The target is a hemerythrin-like domain-containing protein from the bacterial family Chitinophagaceae. The site is a largely helical surface that mixes positive charges with histidine, leucine and tryptophan side chains, bordered by loops from both ends of the chain.

Target sequence: MKPQTPIKRHPAIVSFSKDHHFGLLLVWKIRQGLQNAIQADRISHYVLYFFKEDLEKHFKDEEQLLFSKLPAGDPLRKQAEADHQTIYKLIAAIEKAKTDTRLLSQLADALEQHIRFEERELFNHLQNNFSSEDLEITAGRYPTRSETLEEKWKDTFWVIKK

Starting binder, a nanobody: EVQLQASGGGLVQPGGSLRLSCAASGITVSDSLMSWYRQAPGKQREVVATIFIDGTKGYQDSVEGRFTISRDMAKNTVYLQMNSLKPEDTAVYFCNAESYENLAVDYWGQGTQVTVSS

The two are predicted to dock like this:
């Protein structure tokens, strides 16, 4: 059993953690679509929509506001940047091959592993290596997410119809 | 301190129904990814049902159409309604929570035994 004690996030990082919840929801939606044999292009269109409307900005803000605070040679920064590049390449491949279910499965796995890496390793590393002043400047530049993308999307292929 | 209290298990015949409850404290169920897991003897723990903060519900294939996850914000409680129970549903059932604000660790309740026996 995992520990039952809450782990606090620094305010500068908590908004990024909130975004990760919706990233895990995307992972679940992809896997649900694949499990239920939904036409792959329907899943791909949602993935591309989510990337354009949310995930791309989330990644760019992490790169500009969080990763840049670490030395370029930092092993955790390198891993985070490599993960982002892998995901960017998978998105580009999905755009070119929207019916390829392997690419969708690979994206789900890569995104989940990346989110867990950031939460369990990178964010703790950042909190331990930056002054409170540096983190407060970052918090002032990354607003808390306030809207749901699902309200604008009509093809809810992940909803089980009975 | 976060606590998840799972209850409602029991012995039922095949085709019967049970309703499991997971009362939460120290965490808000509407601000958390809430899941039910089960573990049969000698097997790995597996996810059965999940409800996301936006209310989206997901189910394992083997329980789809028979089980329903839901939550009651006023009671800060998550439920698993289990209908048309089968012997293969026999397991210890656990609730799990992942906080919207920190996904570094999840929280587990104590299990409740469900036994389906003819």
């Amino acid at each position: 059993m995992k520990p039952q004690t809450p782990i606090k996030r620094h305010p500068a990082i908590v908004s990024f953690s909130k975004d990760h919840h919706f990233g895990l929801l995307l992972v679940w939606k992809i896997r649900q679509g694949l499990q239920n044999a939904i036409q792959a292009d329907r899943i791909s269109h949602y993935v591309l929509y989510f990337f354009k409307e949310d995930l791309e900005k989330h990644f760019k803000d992490e790169e500009q506001l969080l990763f840049s605070k670490l030395p370029a040679g930092d092993p955790l920064r390198k891993q985070a940047e490599a993960d982002h590049q892998t995901i960017y390449k998978l998105i580009a491949a999905i755009e070119k091959a929207k019916t390829d279910t392997r690419l969708l499965s690979q994206l789900a796995d890569a995104l989940e592993q990346h989110i867990r890496f950031e939460e369990r390793e990178l964010f703790n590393h950042l909190q331990n290596n930056f002054s409170s002043e540096d983190l407060e400047i970052t918090a002032g530049r990354y607003p808390t997410r306030s809207e749901t993308l699902e309200e604008k999307w009509k093809d809810t292929f992940w909803v089980i119809k009975k | 301190e976060v606590q998840l209290q799972a209850s409602g298990g029991g012995l039922v015949q095949p085709g019967g129904s049970l309703r499991l409850s997971c009362a939460a404290s120290g965490i808000t169920v509407s601000d958390s990814l809430m899941s039910w897991y089960r573990q049969a003897p000698g097997k790995q723990r597996e996810v059965v049902a999940t409800i996301f903060i936006d209310g989206t519900k997901g189910y394992q294939d083997s329980v789809e159409g028979r089980f329903t996850i839901s939550r009651d914000m006023a009671k800060n409680t998550v439920y698993l309604q289990m209908n048309s129970l089968k012997p293969e549903d026999t397991a210890v059932y656990f609730c799990n929570a992942e906080s919207y604000e920190n996904l570094a660790v999840d929280y587990w309740g104590q299990g409740t035994q469900v036994t389906v026996s003819s």

Nothing here was measured: every structure and outcome is a computer prediction. Residues are numbered sequentially along each chain, with no antibody numbering scheme. A script chooses the substitutions, always in the binder, and each mutant is built on and compared with the best design so far.

The first mutant is Gly58Tyr + Leu103Val + Asp106Trp. In CDR2, Gly58 grazes the target's Trp28. In CDR3, Leu103 rests against target His20 and Glu119 and makes a backbone hydrogen bond to the latter, while Asp106 has no steady partner. Binding after these changes is predicted to fall, and the model cannot place the binder reliably. Valine may be too short to replace leucine, or either new ring may crowd the interface.

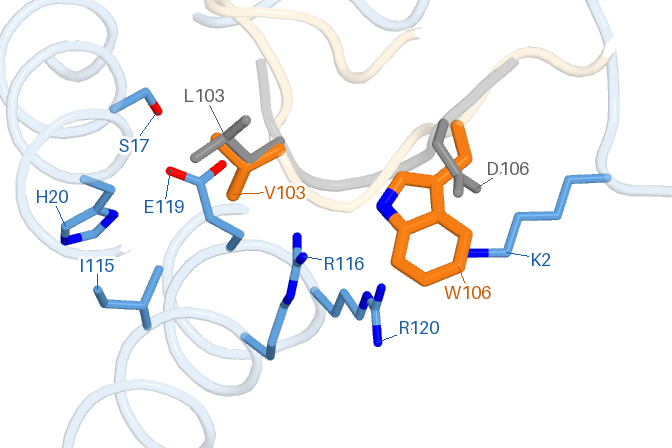
Leu103Val and Asp106Trp laid onto the earlier pose near target His20, Arg116 and Glu119, with old side chains gray, new ones orange and target residues blue. The close-ups each come from a single predicted structure, whose polar contacts are dashed; only those that persist from model to model count as bonds in the text.

Glu98Val + Glu101Tyr replaces two CDR3 acids. Glu98 forms a salt bridge with the target's Arg116, and Glu101 forms one with Lys18 while touching Val14. Incorporating both is expected to reduce affinity. No dependable binding mode emerges, plausibly because neither replacement can pair with a positive charge.

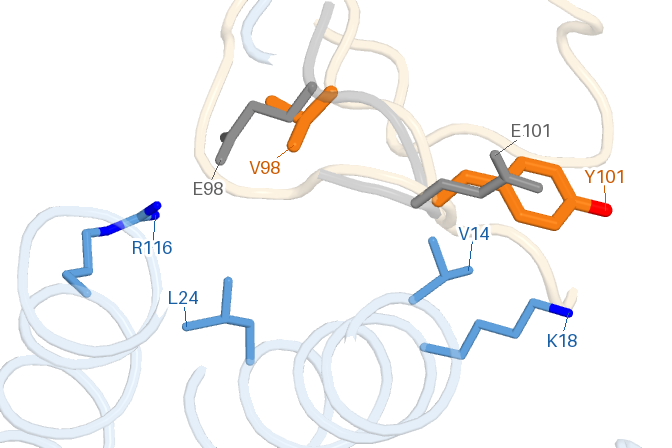
Glu98Val and Glu101Tyr with target Val14, Lys18 and Arg116.

Phe52Tyr + Tyr100Arg alters two aromatics. Phe52, in CDR2, lies against target Leu25 and Trp28, and Tyr100, in CDR3, against Lys18, His21 and Phe22. The pair decreases the binder's computed affinity and leaves its position uncertain. A hydroxyl may sit poorly in the greasy patch, and arginine would bring a positive charge toward target Lys18.

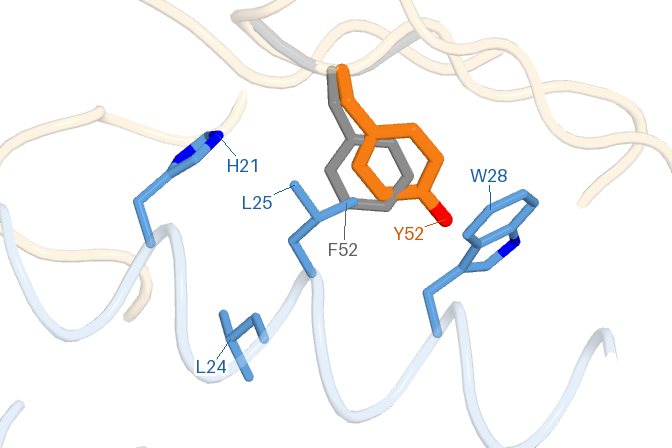
Phe52Tyr laid onto the earlier pose beside target His21, Leu25 and Trp28.

Phe52Leu + Asp54Tyr changes the ring that meets target Leu25 and Trp28, along with a CDR2 acid close to the like-charged target Glu150. Together they make predicted binding much weaker, with no trustworthy pose. Any relief from charge repulsion seems outweighed by the lost ring or the bulk of the new tyrosine.

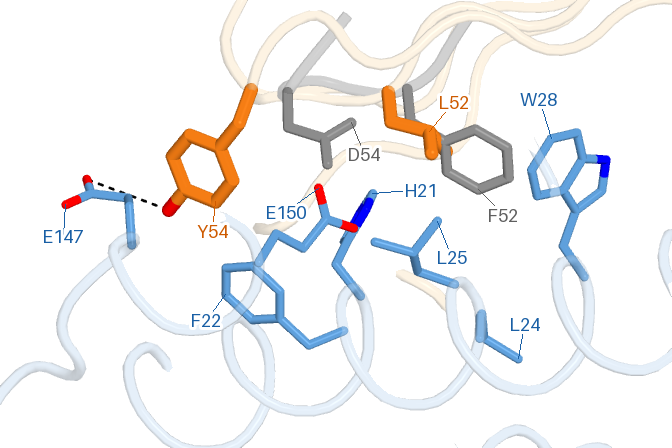
Phe52Leu and Asp54Tyr with target Phe22, Leu25, Trp28 and Glu150.

Next comes Leu33Ile + Thr56Ile + Glu98Gln. Leu33, in CDR1, touches the target's His21, Thr56 in CDR2 touches Leu25 and Trp28, and Glu98 pairs with Arg116. This mutant's affinity is estimated to be lower than that of the best design so far, and its placement is unclear. Glutamine keeps glutamate's shape without its charge, so the salt bridge is a suspect, though either isoleucine could contribute.

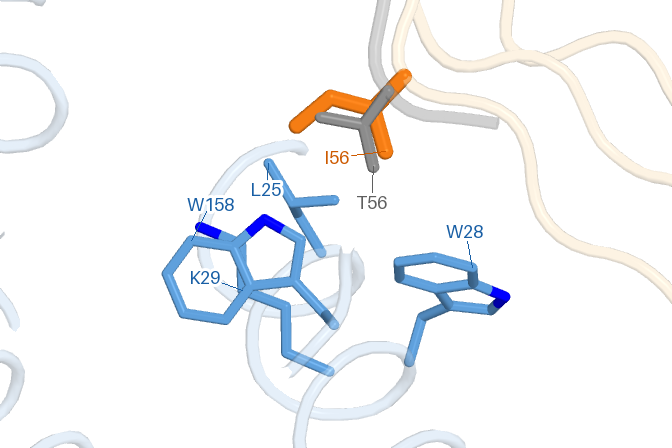
Thr56Ile with target Leu25, Trp28 and Lys29.

Leu33Phe + Lys57Thr changes the residue against target His21 and a CDR2 lysine that just brushes Trp28. The pair is roughly neutral for predicted affinity and is not kept. Phe33 reaches target Leu24 as well as His21, Thr57 remains marginal, and the binder's first residues pick up target Pro3 and Gln4. Extra contacts evidently need not improve a design.

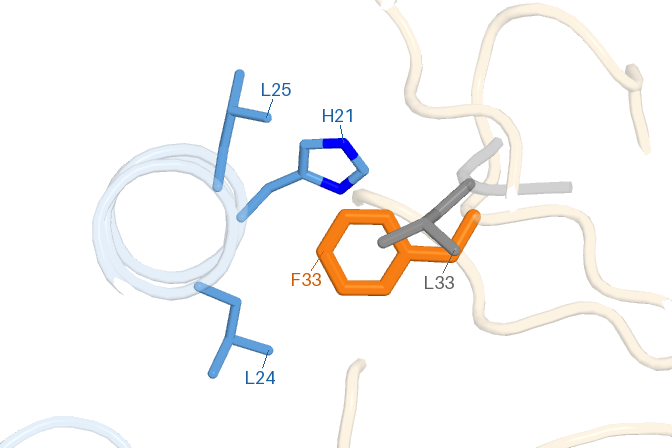
Leu33Phe with target His21, Leu24 and Leu25.

Glu101Lys reverses the charge of the residue that touches target Val14 and pairs with Lys18. Modelled binding is reduced, and the binder finds no settled position. This lone substitution points to position 101 itself, where an attraction probably becomes a repulsion between lysines.

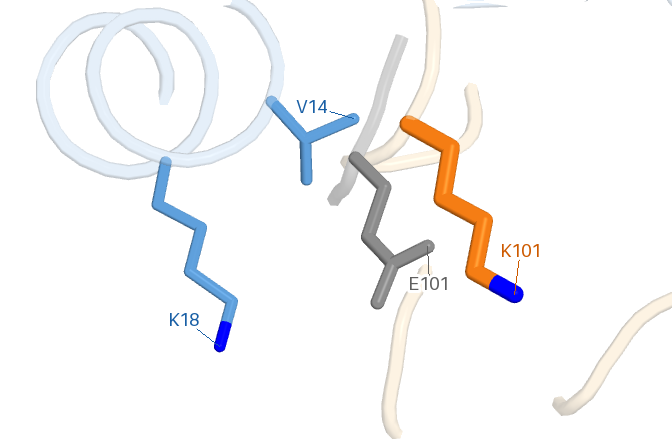
Glu101Lys with target Val14 and Lys18.

Tyr107Asn replaces a CDR3 ring that leans on Pro6 in the target's N-terminal loop. Incorporating it is predicted to lower affinity, and the complex is no longer modelled reliably. Aromatic rings stack well on proline, and a small amide probably cannot supply that surface.

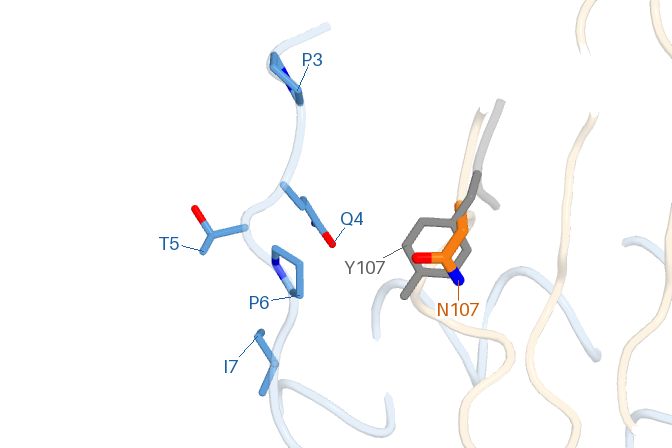
Tyr107Asn with target Gln4, Pro6 and Ile7.

In Phe52Met + Asn102Tyr, the first residue contacts target Leu25 and Trp28, while the second, in CDR3, hydrogen-bonds to the backbone of target Ile7 and touches Arg9. The change decreases the binder's expected affinity, and no clear pose results. Methionine lacks a flat face, and tyrosine is probably too long to reproduce asparagine's bond.

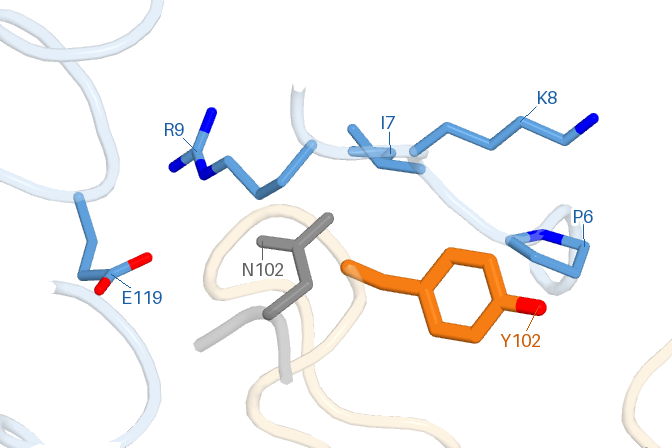
Asn102Tyr laid onto the earlier pose near target Ile7, Lys8 and Arg9.

Asp54Glu + Ser99Tyr lengthens the acid near target Glu150 and enlarges a CDR3 residue with no steady contact. This makes predicted binding stronger, and the mutant becomes the best design so far. Glu54 reaches target Phe22, although it remains near Glu150, and Tyr99 has no consistent partner. Elsewhere, binder Val2 and Tyr107 gain hydrogen bonds to the backbone of target Gln4 and Ile7, respectively. The binder may be seated better, but neither substitution can claim the credit alone.

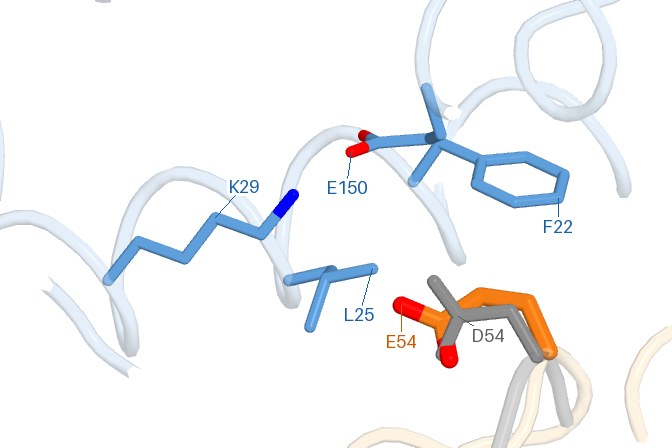
Asp54Glu with target Phe22, Leu25 and Glu150.

On this new background comes Phe52Ile + Ile53Arg + Tyr107Trp. Phe52 meets target His21, Leu25 and Trp28, and its neighbor Ile53 touches His21 and makes a backbone hydrogen bond to it. Tyr107 contacts target Gln4 and Pro6 and bonds to Ile7. Affinity is estimated to be far below that of the best design so far, with no credible placement. Both CDR2 and CDR3 lose fitted side chains, so the cause cannot be narrowed down.

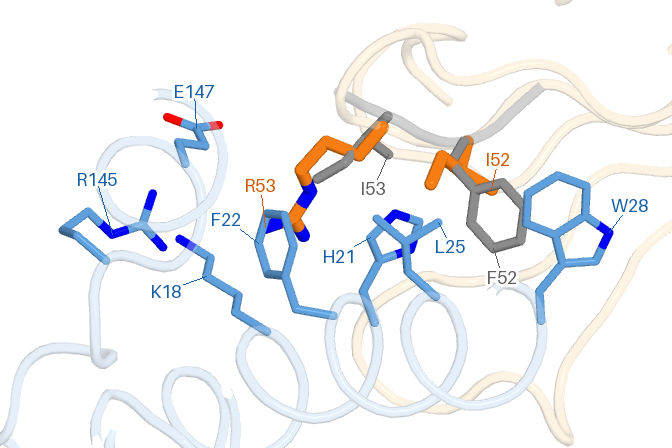
Phe52Ile and Ile53Arg laid onto the earlier pose near target His21, Phe22, Leu25 and Trp28.

Ala104Gly removes a methyl group from a CDR3 residue that touches the target's Arg120. The substitution greatly enhances predicted affinity and is carried forward. Gly104 makes a backbone hydrogen bond to target Glu119, probably because glycine lets the loop bend or approach more closely. Binder Glu1, Ile27 and Glu64 gain contacts with target Gln4, Pro6 and Gln32, respectively, while Tyr107 lets go of Gln4.

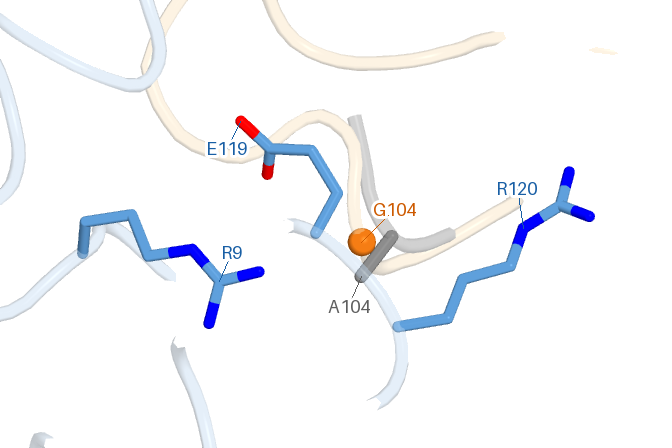
Ala104Gly with target Arg9, Glu119 and Arg120.

Asn102Glu alters a residue that now touches target Lys8 and Arg9 and hydrogen-bonds to Arg9 and the Ile7 backbone. Predicted binding drops sharply, and the pose becomes unreliable. An acid looks attractive beside positive residues, but glutamate is longer and cannot donate a hydrogen bond through its side chain. As with tyrosine here, the likely problem is losing the short amide's fit.

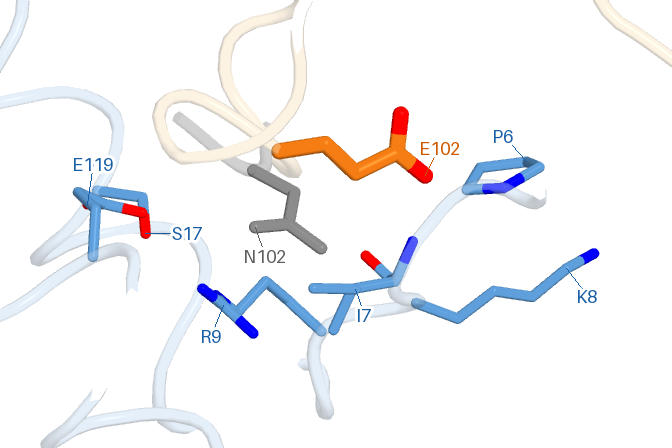
Asn102Glu with target Ile7, Lys8, Arg9 and Glu119.

Ile53Val + Leu103Gly trims two hydrophobic residues. Ile53 sits against target His21, while Leu103 contacts His20, His21 and Glu119 and makes backbone hydrogen bonds to Ser17 and Glu119. Incorporating both is expected to cut affinity heavily, and the model cannot settle on a complex. Glycine may leave a cavity where leucine sat, consistent with the earlier valine mutant, though neither isolates position 103.

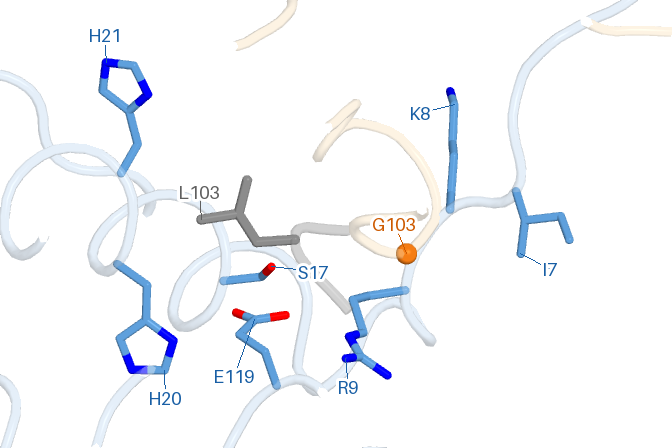
Leu103Gly laid onto the earlier pose near target Ser17, His20, His21 and Glu119.

Leu33Ile + Lys57Phe + Tyr59Asn changes a contact with target His21 and two CDR2 residues that now only skim Trp28. The trio increases the binder's computed affinity, and all three are kept. Ile33 still meets target His21, Phe57 lies against Ile160, and Asn59 makes only glancing contacts. Binder Asp61 gains a backbone hydrogen bond to target Gln35, while the recent Glu1 contact and Glu64 bond are lost. The new hydrophobic pairing is a plausible but unisolated cause. Ile33 is tolerated here, shifting suspicion toward its companions in the earlier mutant.

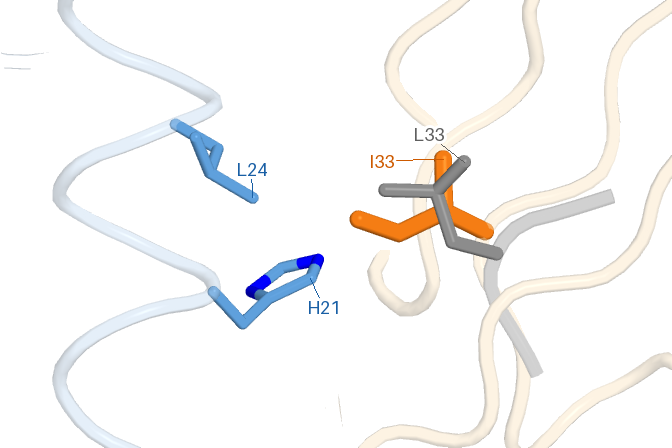
Leu33Ile with target His21 and Leu24.

Glu98Met + Glu101Asp revisits the salt bridges to target Arg116 and Lys18. Glu101 also touches target Val14 and shares a backbone hydrogen bond with Arg9. The pair makes modelled binding much weaker, with no dependable pose. Methionine has no charge, and aspartate may be too short to do glutamate's job.

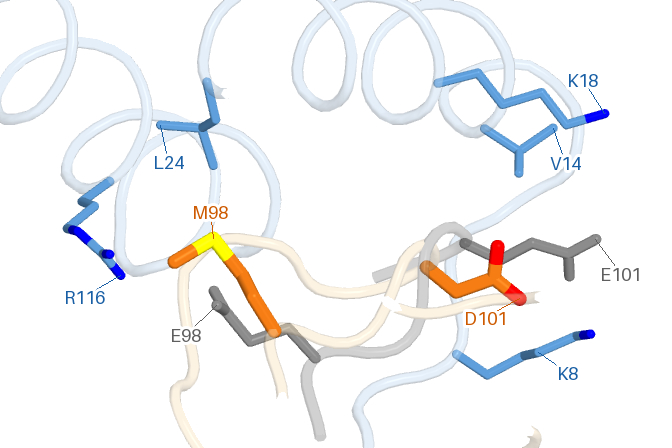
Glu98Met and Glu101Asp with target Val14, Lys18 and Arg116.

Glu54Asp + Gly58Ala restores the original acid and adds a methyl group in CDR2. Glu54 now lightly contacts target His21 and Leu25, and Gly58 grazes Trp28 and Ile160. Estimated affinity is far lower than that of the best design so far. Asp54 merely brushes target Leu25, Ala58 presses against Trp28, and binder Asp61 loses its backbone bond to target Gln35. The methyl may nudge the binder outward, but these small contact changes do not clearly explain so large a drop.

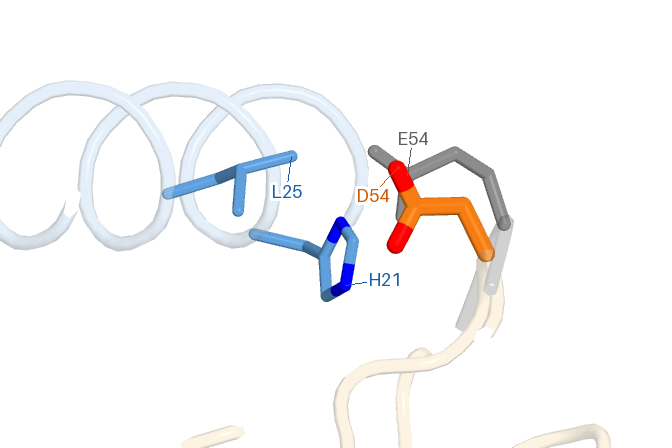
Glu54Asp with target His21 and Leu25.

The best design overall carries Leu33Ile + Asp54Glu + Lys57Phe + Tyr59Asn + Ser99Tyr + Ala104Gly. It is predicted to bind far better than the starting nanobody, with a confidently modelled interface in which binder Tyr99 now touches target Pro6.

Final sequence: EVQLQASGGGLVQPGGSLRLSCAASGITVSDSIMSWYRQAPGKQREVVATIFIEGTFGNQDSVEGRFTISRDMAKNTVYLQMNSLKPEDTAVYFCNAEYYENLGVDYWGQGTQVTVSS

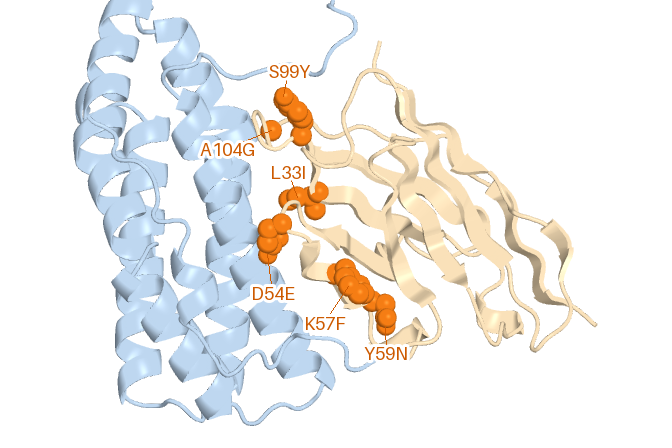
The final complex, with the target pale blue, the binder pale orange and side chains that differ from the start as orange spheres.

Against this target, the predictions favor a CDR3 that matches both charge and backbone shape. Single substitutions give the clearest evidence, supporting glutamate at binder position 101 for target Lys18, asparagine at 102 for the Ile7 to Arg9 stretch, glycine at 104 beside Glu119, and tyrosine at 107 against Pro6.

Combined substitutions more tentatively favor glutamate at binder position 98 for target Arg116, leucine at 103 against His20 and His21, isoleucine at 53 against His21, and phenylalanine at 52 over Leu25 and Trp28. Binder positions 33 and 57 are more forgiving, with a hydrophobic residue facing target His21 and a ring able to reach Ile160. The predictions argue against neutralizing or reversing the salt-bridging acids, lengthening Asn102 and shrinking the central hydrophobic side chains, and they suggest caution about adding bulk at Gly58.